Designing a minibinder against an anti-sigma factor antagonist

The target was an anti-sigma factor antagonist from a Solirubrobacterales bacterium.

Target sequence: MITILPVSTELSINRSDDDRGVVLALSGELDVVSAPQLEQCLKEVLAQPDARVLLDLNGLRFVDSAGVSVLIKAKKDAEASGRAVVLRRPTEQLHRVFSLLGLADWLVYED

Starting binder sequence: GLKEEIIEYMKETDDIREILGTALILNQGFYELKEAGEDEERAKILFELSDELFKIYNEKAKQQ

A model of the two together, with the target as the first chain:
Amino acid sequence: MITILPVSTELSINRSDDDRGVVLALSGELDVVSAPQLEQCLKEVLAQPDARVLLDLNGLRFVDSAGVSVLIKAKKDAEASGRAVVLRRPTEQLHRVFSLLGLADWLVYED
Amino acid sequence: GLKEEIIEYMKETDDIREILGTALILNQGFYELKEAGEDEERAKILFELSDELFKIYNEKAKQQ
């Protein structure tokens, strides 16, 4: 049995910009292994003033509690600095979880 | 509603990491609302659902 981290837990983050700010397209799995990658990326992006950050979750096949914690922390950090972090296209399951947590207003009606 | 939809989904999934992860997320949400003294109805839903998901997780973990 192999105990090293499997390749299937990789997260890909593709950065682009739109009229409102930065878009981060997430693909793969966001879990305890990959969450630090997203956390570091968000730290760098949120260091820029007045940018909106949109997280596109359409390619995200899996999210665990570590991943959600990073998303929640990013939202709190952005609000503390007067900026917005919004989410687009989560899975139906993640949307239900966010709704129960009272975070449904993160979802943006776009594309 | 949403609670029952999540329970049904978690009973069907083979990915027990998702069950445990979701239970932990909801449990953390419960304690945050409890400490704030707000939204007792939502806090109850979060607690009950997290408890149910822990049970589902434990049951599936015995099977491997």
């Amino acid at each position: 049995m192999i105990t090293i981290l499997p390749v299937s837990t990789e997260l890909s983050i593709n950065r682009s910009d739109d009229d409102r700010g930065v878009v981060l397209a997430l693909s793969g799995e966001l879990d305890v292994v990959s969450a630090p990658q997203l956390e570091q990326c968000l730290k760098e992006v949120l260091a820029q003033p007045d940018a909106r950050v949109l997280l596109d979750l359409n390619g995200l096949r899996f999210v665990d509690s570590a991943g959600v914690s990073v998303l929640i922390k990013a939202k709190k950090d952005a609000e503390a600095s007067g900026r917005a972090v919004v989410l687009r296209r989560p899975t139906e399951q993640l949307h239900r979880v966010f709704s129960l947590l009272g975070l449904a207003d993160w979802l943006v009606y776009e594309d | 509603g949403l609670k029952e939809e999540i329970i049904e989904y978690m009973k069907e999934t083979d990915d027990i990491r998702e069950i445990l992860g979701t239970a932990l997320i909801l449990n953390q949400g419960f304690y945050e609302l409890k400490e704030a003294g707000e939204d007792e109805e939502r806090a109850k839903i979060l607690f009950e659902l997290s408890d149910e998901l822990f049970k589902i997780y434990n049951e599936k973990a015995k099977q491997q």

All structures and all changes in binding were predicted by computation, and none was confirmed by measurement.

Step 1 changed I to H at position 6 and Y to N at position 9, in the binder's first helix. The variant was predicted to bind less strongly than the parent sequence, meaning the best design so far, here the starting one. Both substitutions reduced hydrophobic surface, but neither design could be placed reliably on the target, so no contact explained the loss.

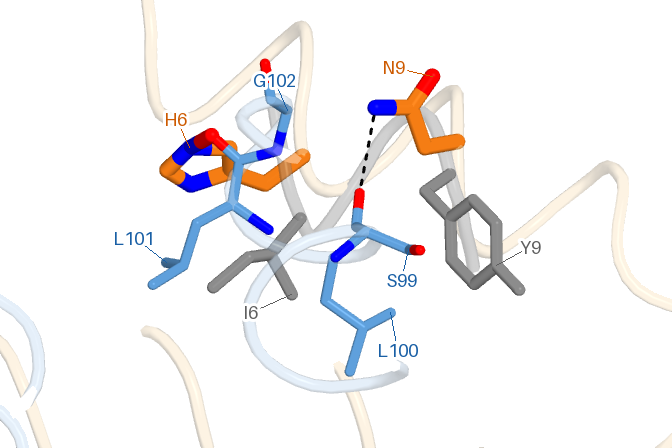
I to H at position 6 and Y to N at position 9 near target S99, L100, L101 and G102, with the old binder laid onto the new pose, old side chains gray, new ones orange and target residues blue. Here and below, any dashes link polar atoms that lie close in one sampled model; the text follows the consensus of the predictions, so the two can differ.

Step 2 changed L to V at position 2 and E to R at position 5, which left the binder's predicted hold looser. Valine suits a helix less well than leucine, and arginine reversed a charge. Either might have mattered, but the binding geometry remained uncertain, and the pair was dropped.

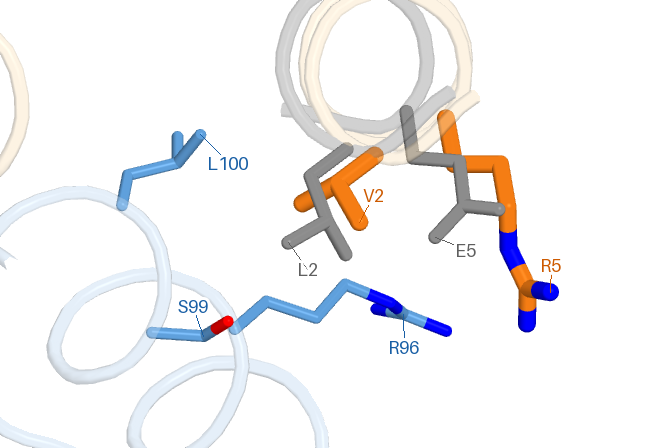
L to V at position 2 and E to R at position 5, with target R96, S99 and L100.

In step 3, when L was changed to M at position 26, predicted affinity held about level. One hydrophobic side chain replaced another in the second helix without settling the binder's placement, and the parent sequence stayed.

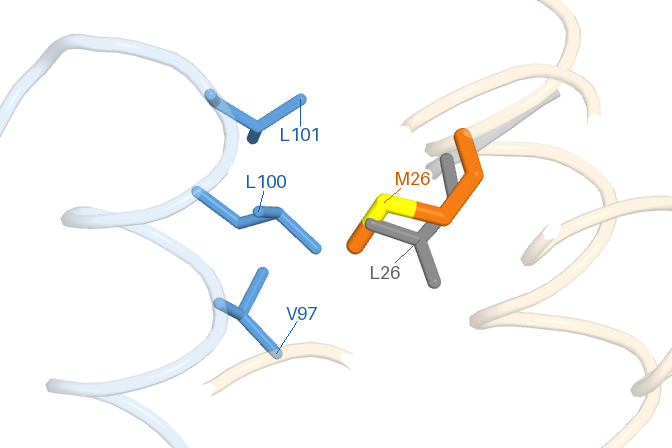
L to M at position 26, with target V97, L100 and L101.

Step 4 combined L to I at position 2, E to L at position 18 and E to Q at position 38. Computed affinity was diminished. The second helix and a loop each lost a negative charge, but without a dependable model of the complex the cause stayed open. None was kept.

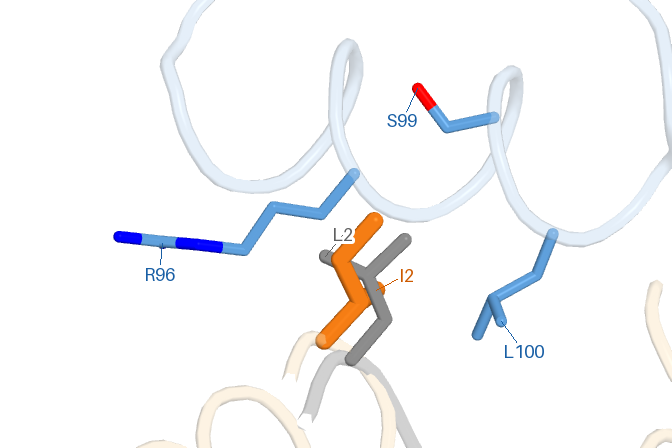
L to I at position 2, with target R96, S99 and L100.

Step 5, E to D at position 5, was predicted to leave an essentially unchanged binder. Aspartate kept the charge on a shorter side chain. The contacts were still unresolved, and the substitution was not adopted.

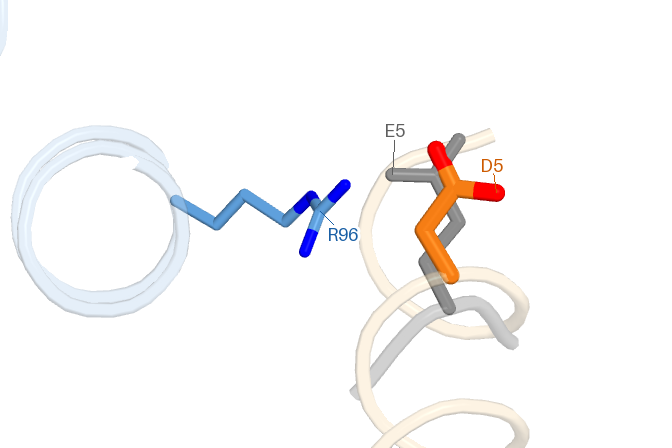
E to D at position 5, with target R96.

Step 6 changed L to A at position 2, I to E at position 6 and I to L at position 25. This variant was expected to bind less strongly and was discarded. It removed two large hydrophobic side chains from the first helix, a plausible cost, although there were no trustworthy contacts to compare.

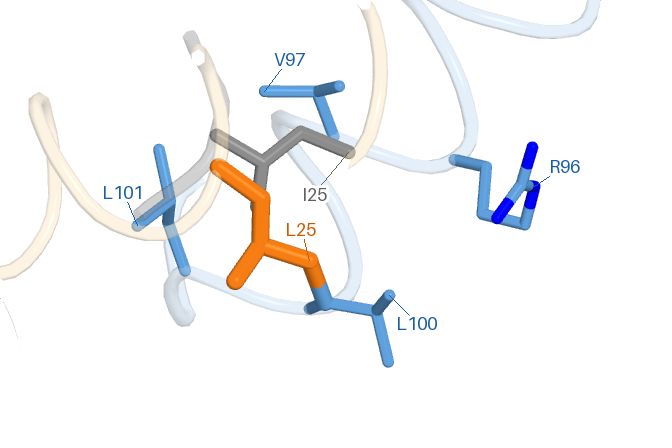
I to L at position 25, with target R96, V97, L100 and L101 and the old binder laid onto the new pose.

Step 7, R to K at position 42 in the third helix, loosened the modelled hold. Lysine kept the positive charge, which suggested that arginine's reach or richer hydrogen bonding mattered, though neither model located the binder with confidence. The starting design remained the parent sequence.

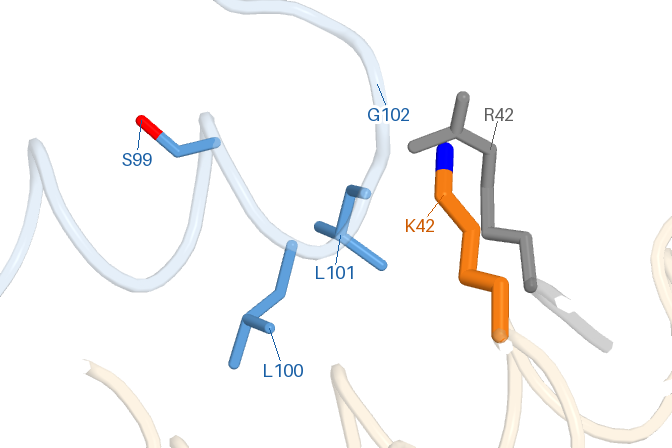
R to K at position 42, with target S99, L100, L101 and G102.

In step 8, when Y to M at position 9 and Q to D at position 28 went into the binder, predicted affinity rose. The binder now had a defined position, with its M9 against target Q93 and R96, while its D28 made no lasting contact. Flexible methionine may have fitted along those long polar side chains better than a rigid ring, but this step could not divide the credit. Both substitutions entered the parent sequence.

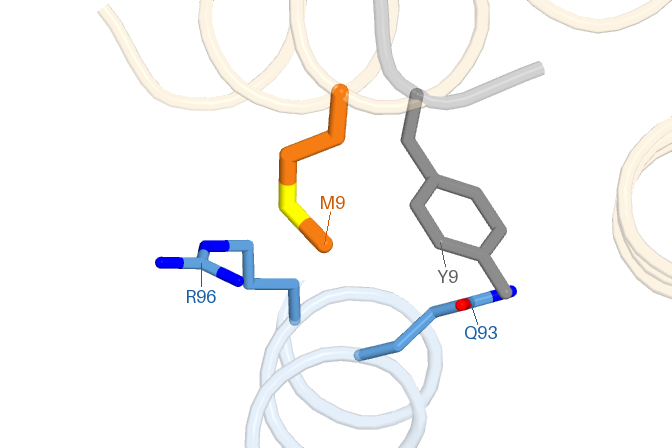
Y to M at position 9, with target Q93 and R96.

Step 9 changed L to F at position 26. Computed affinity was greatly improved, and the substitution was carried forward. Leucine had only grazed target V97, whereas phenylalanine rested against V97, L100 and L101. The larger ring probably covered this hydrophobic helical patch more fully, shielding it from water.

The effect spread along the interface. Binder I25 met target L101, and binder E18 gained contact and a hydrogen bond with target S65. Binder I6 and M9 eased away from target R96 and Q93, respectively.

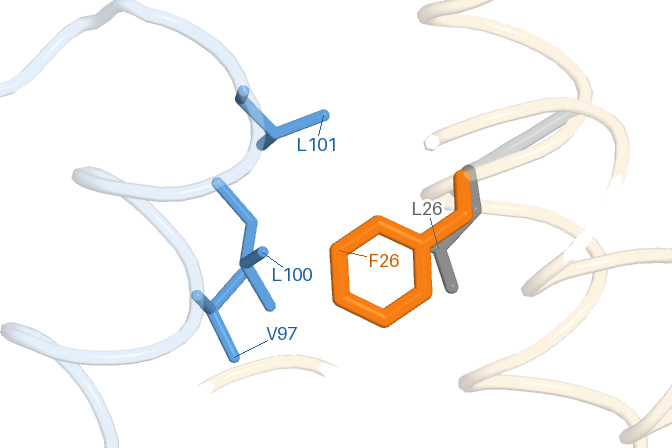
L to F at position 26, with target V97, L100 and L101 and the old binder laid onto the new pose.

Step 10 made three substitutions: K to I at position 3, T to Y at position 22 and F to V at position 26. Together they were predicted to give a far poorer binder and were rejected. In the parent sequence, K3 and T22 had only brushed target L100 and S65, respectively, while F26 covered the hydrophobic patch. The variant had no reliable placement. Valine may have been too small for the patch, or tyrosine too bulky beside target S65, but neither was tested alone.

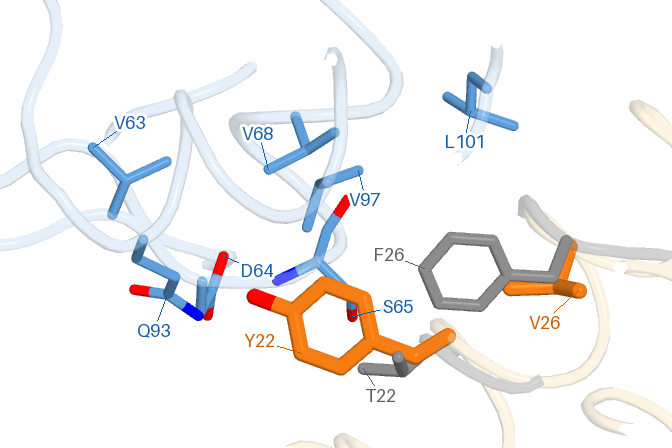
T to Y at position 22 and F to V at position 26, laid onto the earlier pose, with target residues including D64, S65, V97 and L101.

Step 11 changed M back to Y at position 9. The variant was predicted to bind far less strongly, so methionine stayed. It had lightly touched target R96, whereas tyrosine lay against target Q93. Binder I6, R17 and E18 gained contacts with target R96, V7 and F62, respectively, while E18 left target D64 and lost its hydrogen bond to the backbone of target S65. The ring seemed to shift the whole binder. These contacts did not explain so large a loss, but the single substitution showed that position 9 mattered by itself.

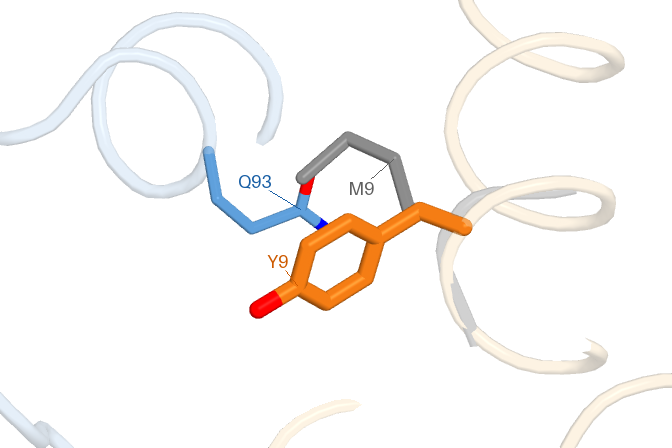
M to Y at position 9, with target Q93 and the old binder laid onto the new pose.

Step 12, E to M at position 35, left the predicted hold about as it was. Neither side chain consistently reached the target, which probably explained the indifference. The parent sequence kept glutamate.

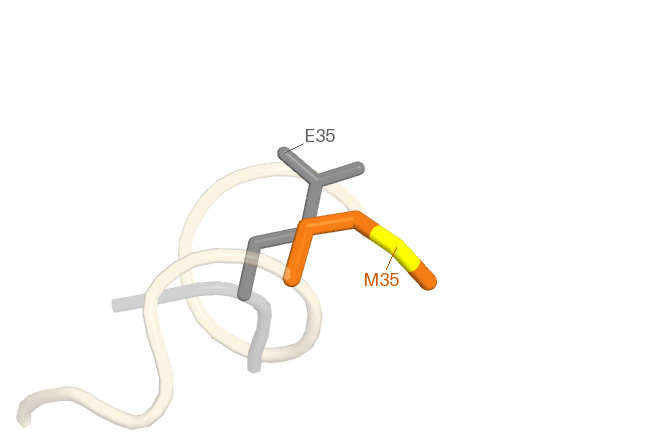
E to M at position 35, with no target residue near enough to draw.

In step 13, when K to A at position 3, E to K at position 18 and L to S at position 46 were introduced, predicted affinity fell sharply. The binder no longer had a dependable position, and all three were dropped. In the parent sequence, K3 had skimmed target L100, E18 had hydrogen bonded to target S65, and L46 had lain against target L100 and L101. Lysine at position 18 might have relieved repulsion from nearby target D64, but any benefit was apparently outweighed, perhaps by lost hydrogen bonds or by placing a small polar serine against two leucines.

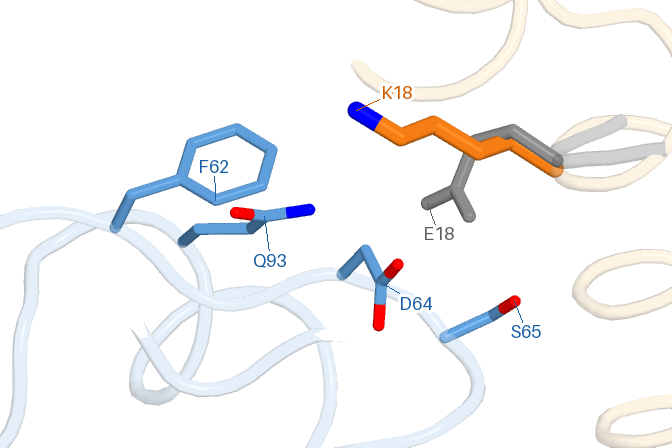
E to K at position 18, laid onto the earlier pose, with target F62, D64, S65 and Q93.

Step 14 combined I to V at position 6, G to A at position 21 and L to N at position 24. Computed affinity was improved, and the variant became the parent sequence. Binder I6 had made glancing contact with target R96, V97 and L100, while V6 settled against R96 and L100. Binder G21 had just reached target S65, while A21 nestled against target F62 and D64 and may also have steadied its own helix. Binder N24 brushed target S65, where leucine had made no persistent contact.

Elsewhere, binder M10 met target Q93, and binder R17 formed a salt bridge with target E29 and leaned on F62. Binder E18 moved away from the like charge of target D64 and gave up its bond to the S65 backbone. No one substitution could be credited with the gain.

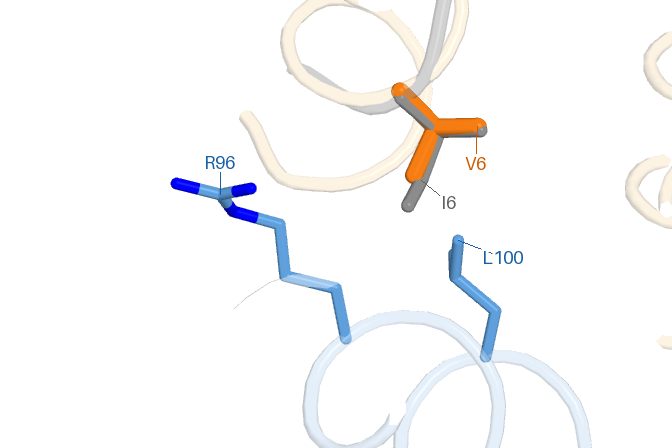
I to V at position 6, with target R96 and L100.

Step 15 repeated E to M at position 35. Against the new parent sequence, it was predicted to leave a roughly unchanged binder. The position still lacked stable contact with the target, and glutamate again stayed.

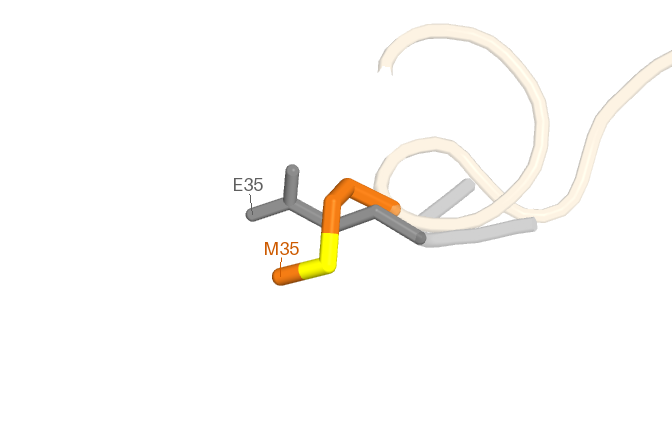
E to M at position 35, with no target residue close enough to show.

Step 16 changed A to I at position 21 and D to T at position 28. The variant was expected to bind less strongly and was set aside. Isoleucine met target F62 and D64, as alanine had. Binder D28 had by now formed a hydrogen bond with target S65, which threonine replaced with simple packing. Binder M9 gained contact with target R96, but binder M10 lost target Q93, and binder R17 lost target E29 and F62. Extra bulk at position 21 may have displaced R17, or the missing hydrogen bond may have been the cost.

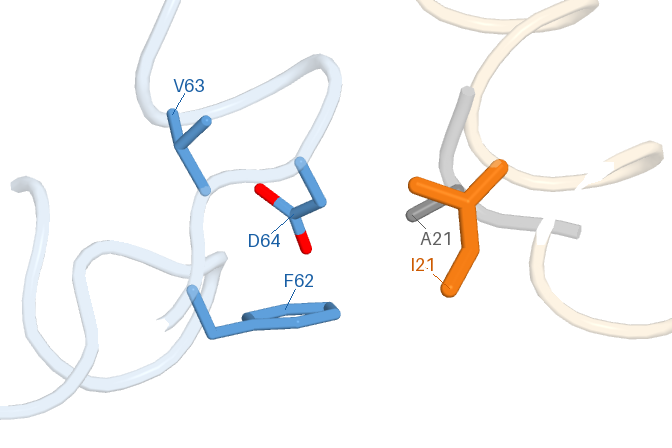
A to I at position 21, with target F62, V63 and D64.

The best design overall came from step 14 and carried V6, M9, A21, N24, F26 and D28. It was predicted to bind far better than the start, with a confidently modelled interface.

Final binder sequence: GLKEEVIEMMKETDDIREILATANIFNDGFYELKEAGEDEERAKILFELSDELFKIYNEKAKQQ

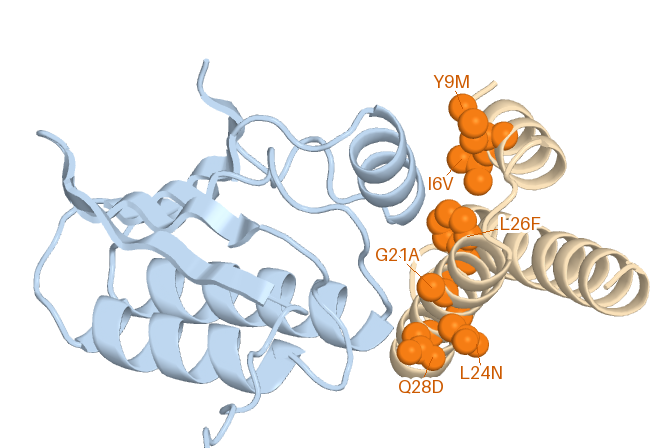
The final complex, with the target pale blue, the binder pale orange and side chains that differ from the start as orange spheres.

The predictions favored a binder that covered the target's hydrophobic patch at V97, L100 and L101, using a large aromatic side chain at binder position 26 supported by aliphatic L2, V6, I25, L46 and L49. Beside target Q93, they favored flexible methionine at binder position 9, accompanied by M10. Against the target loop at F62 and D64, the best design used a small alanine at position 21, although this was never tested alone.

Polar partners completed the modelled interface. Binder E5 and R17 formed salt bridges with target R96 and E29, respectively, binder D28 hydrogen bonded to target S65, and binder R42 to the backbone of target L100. The predictions disfavored tyrosine at binder position 9 and lysine at 42, and methionine at 35 offered nothing. Less certainly, because those substitutions came in groups, they argued against shrinking F26, making L46 polar, enlarging A21 or removing the carboxylate of D28.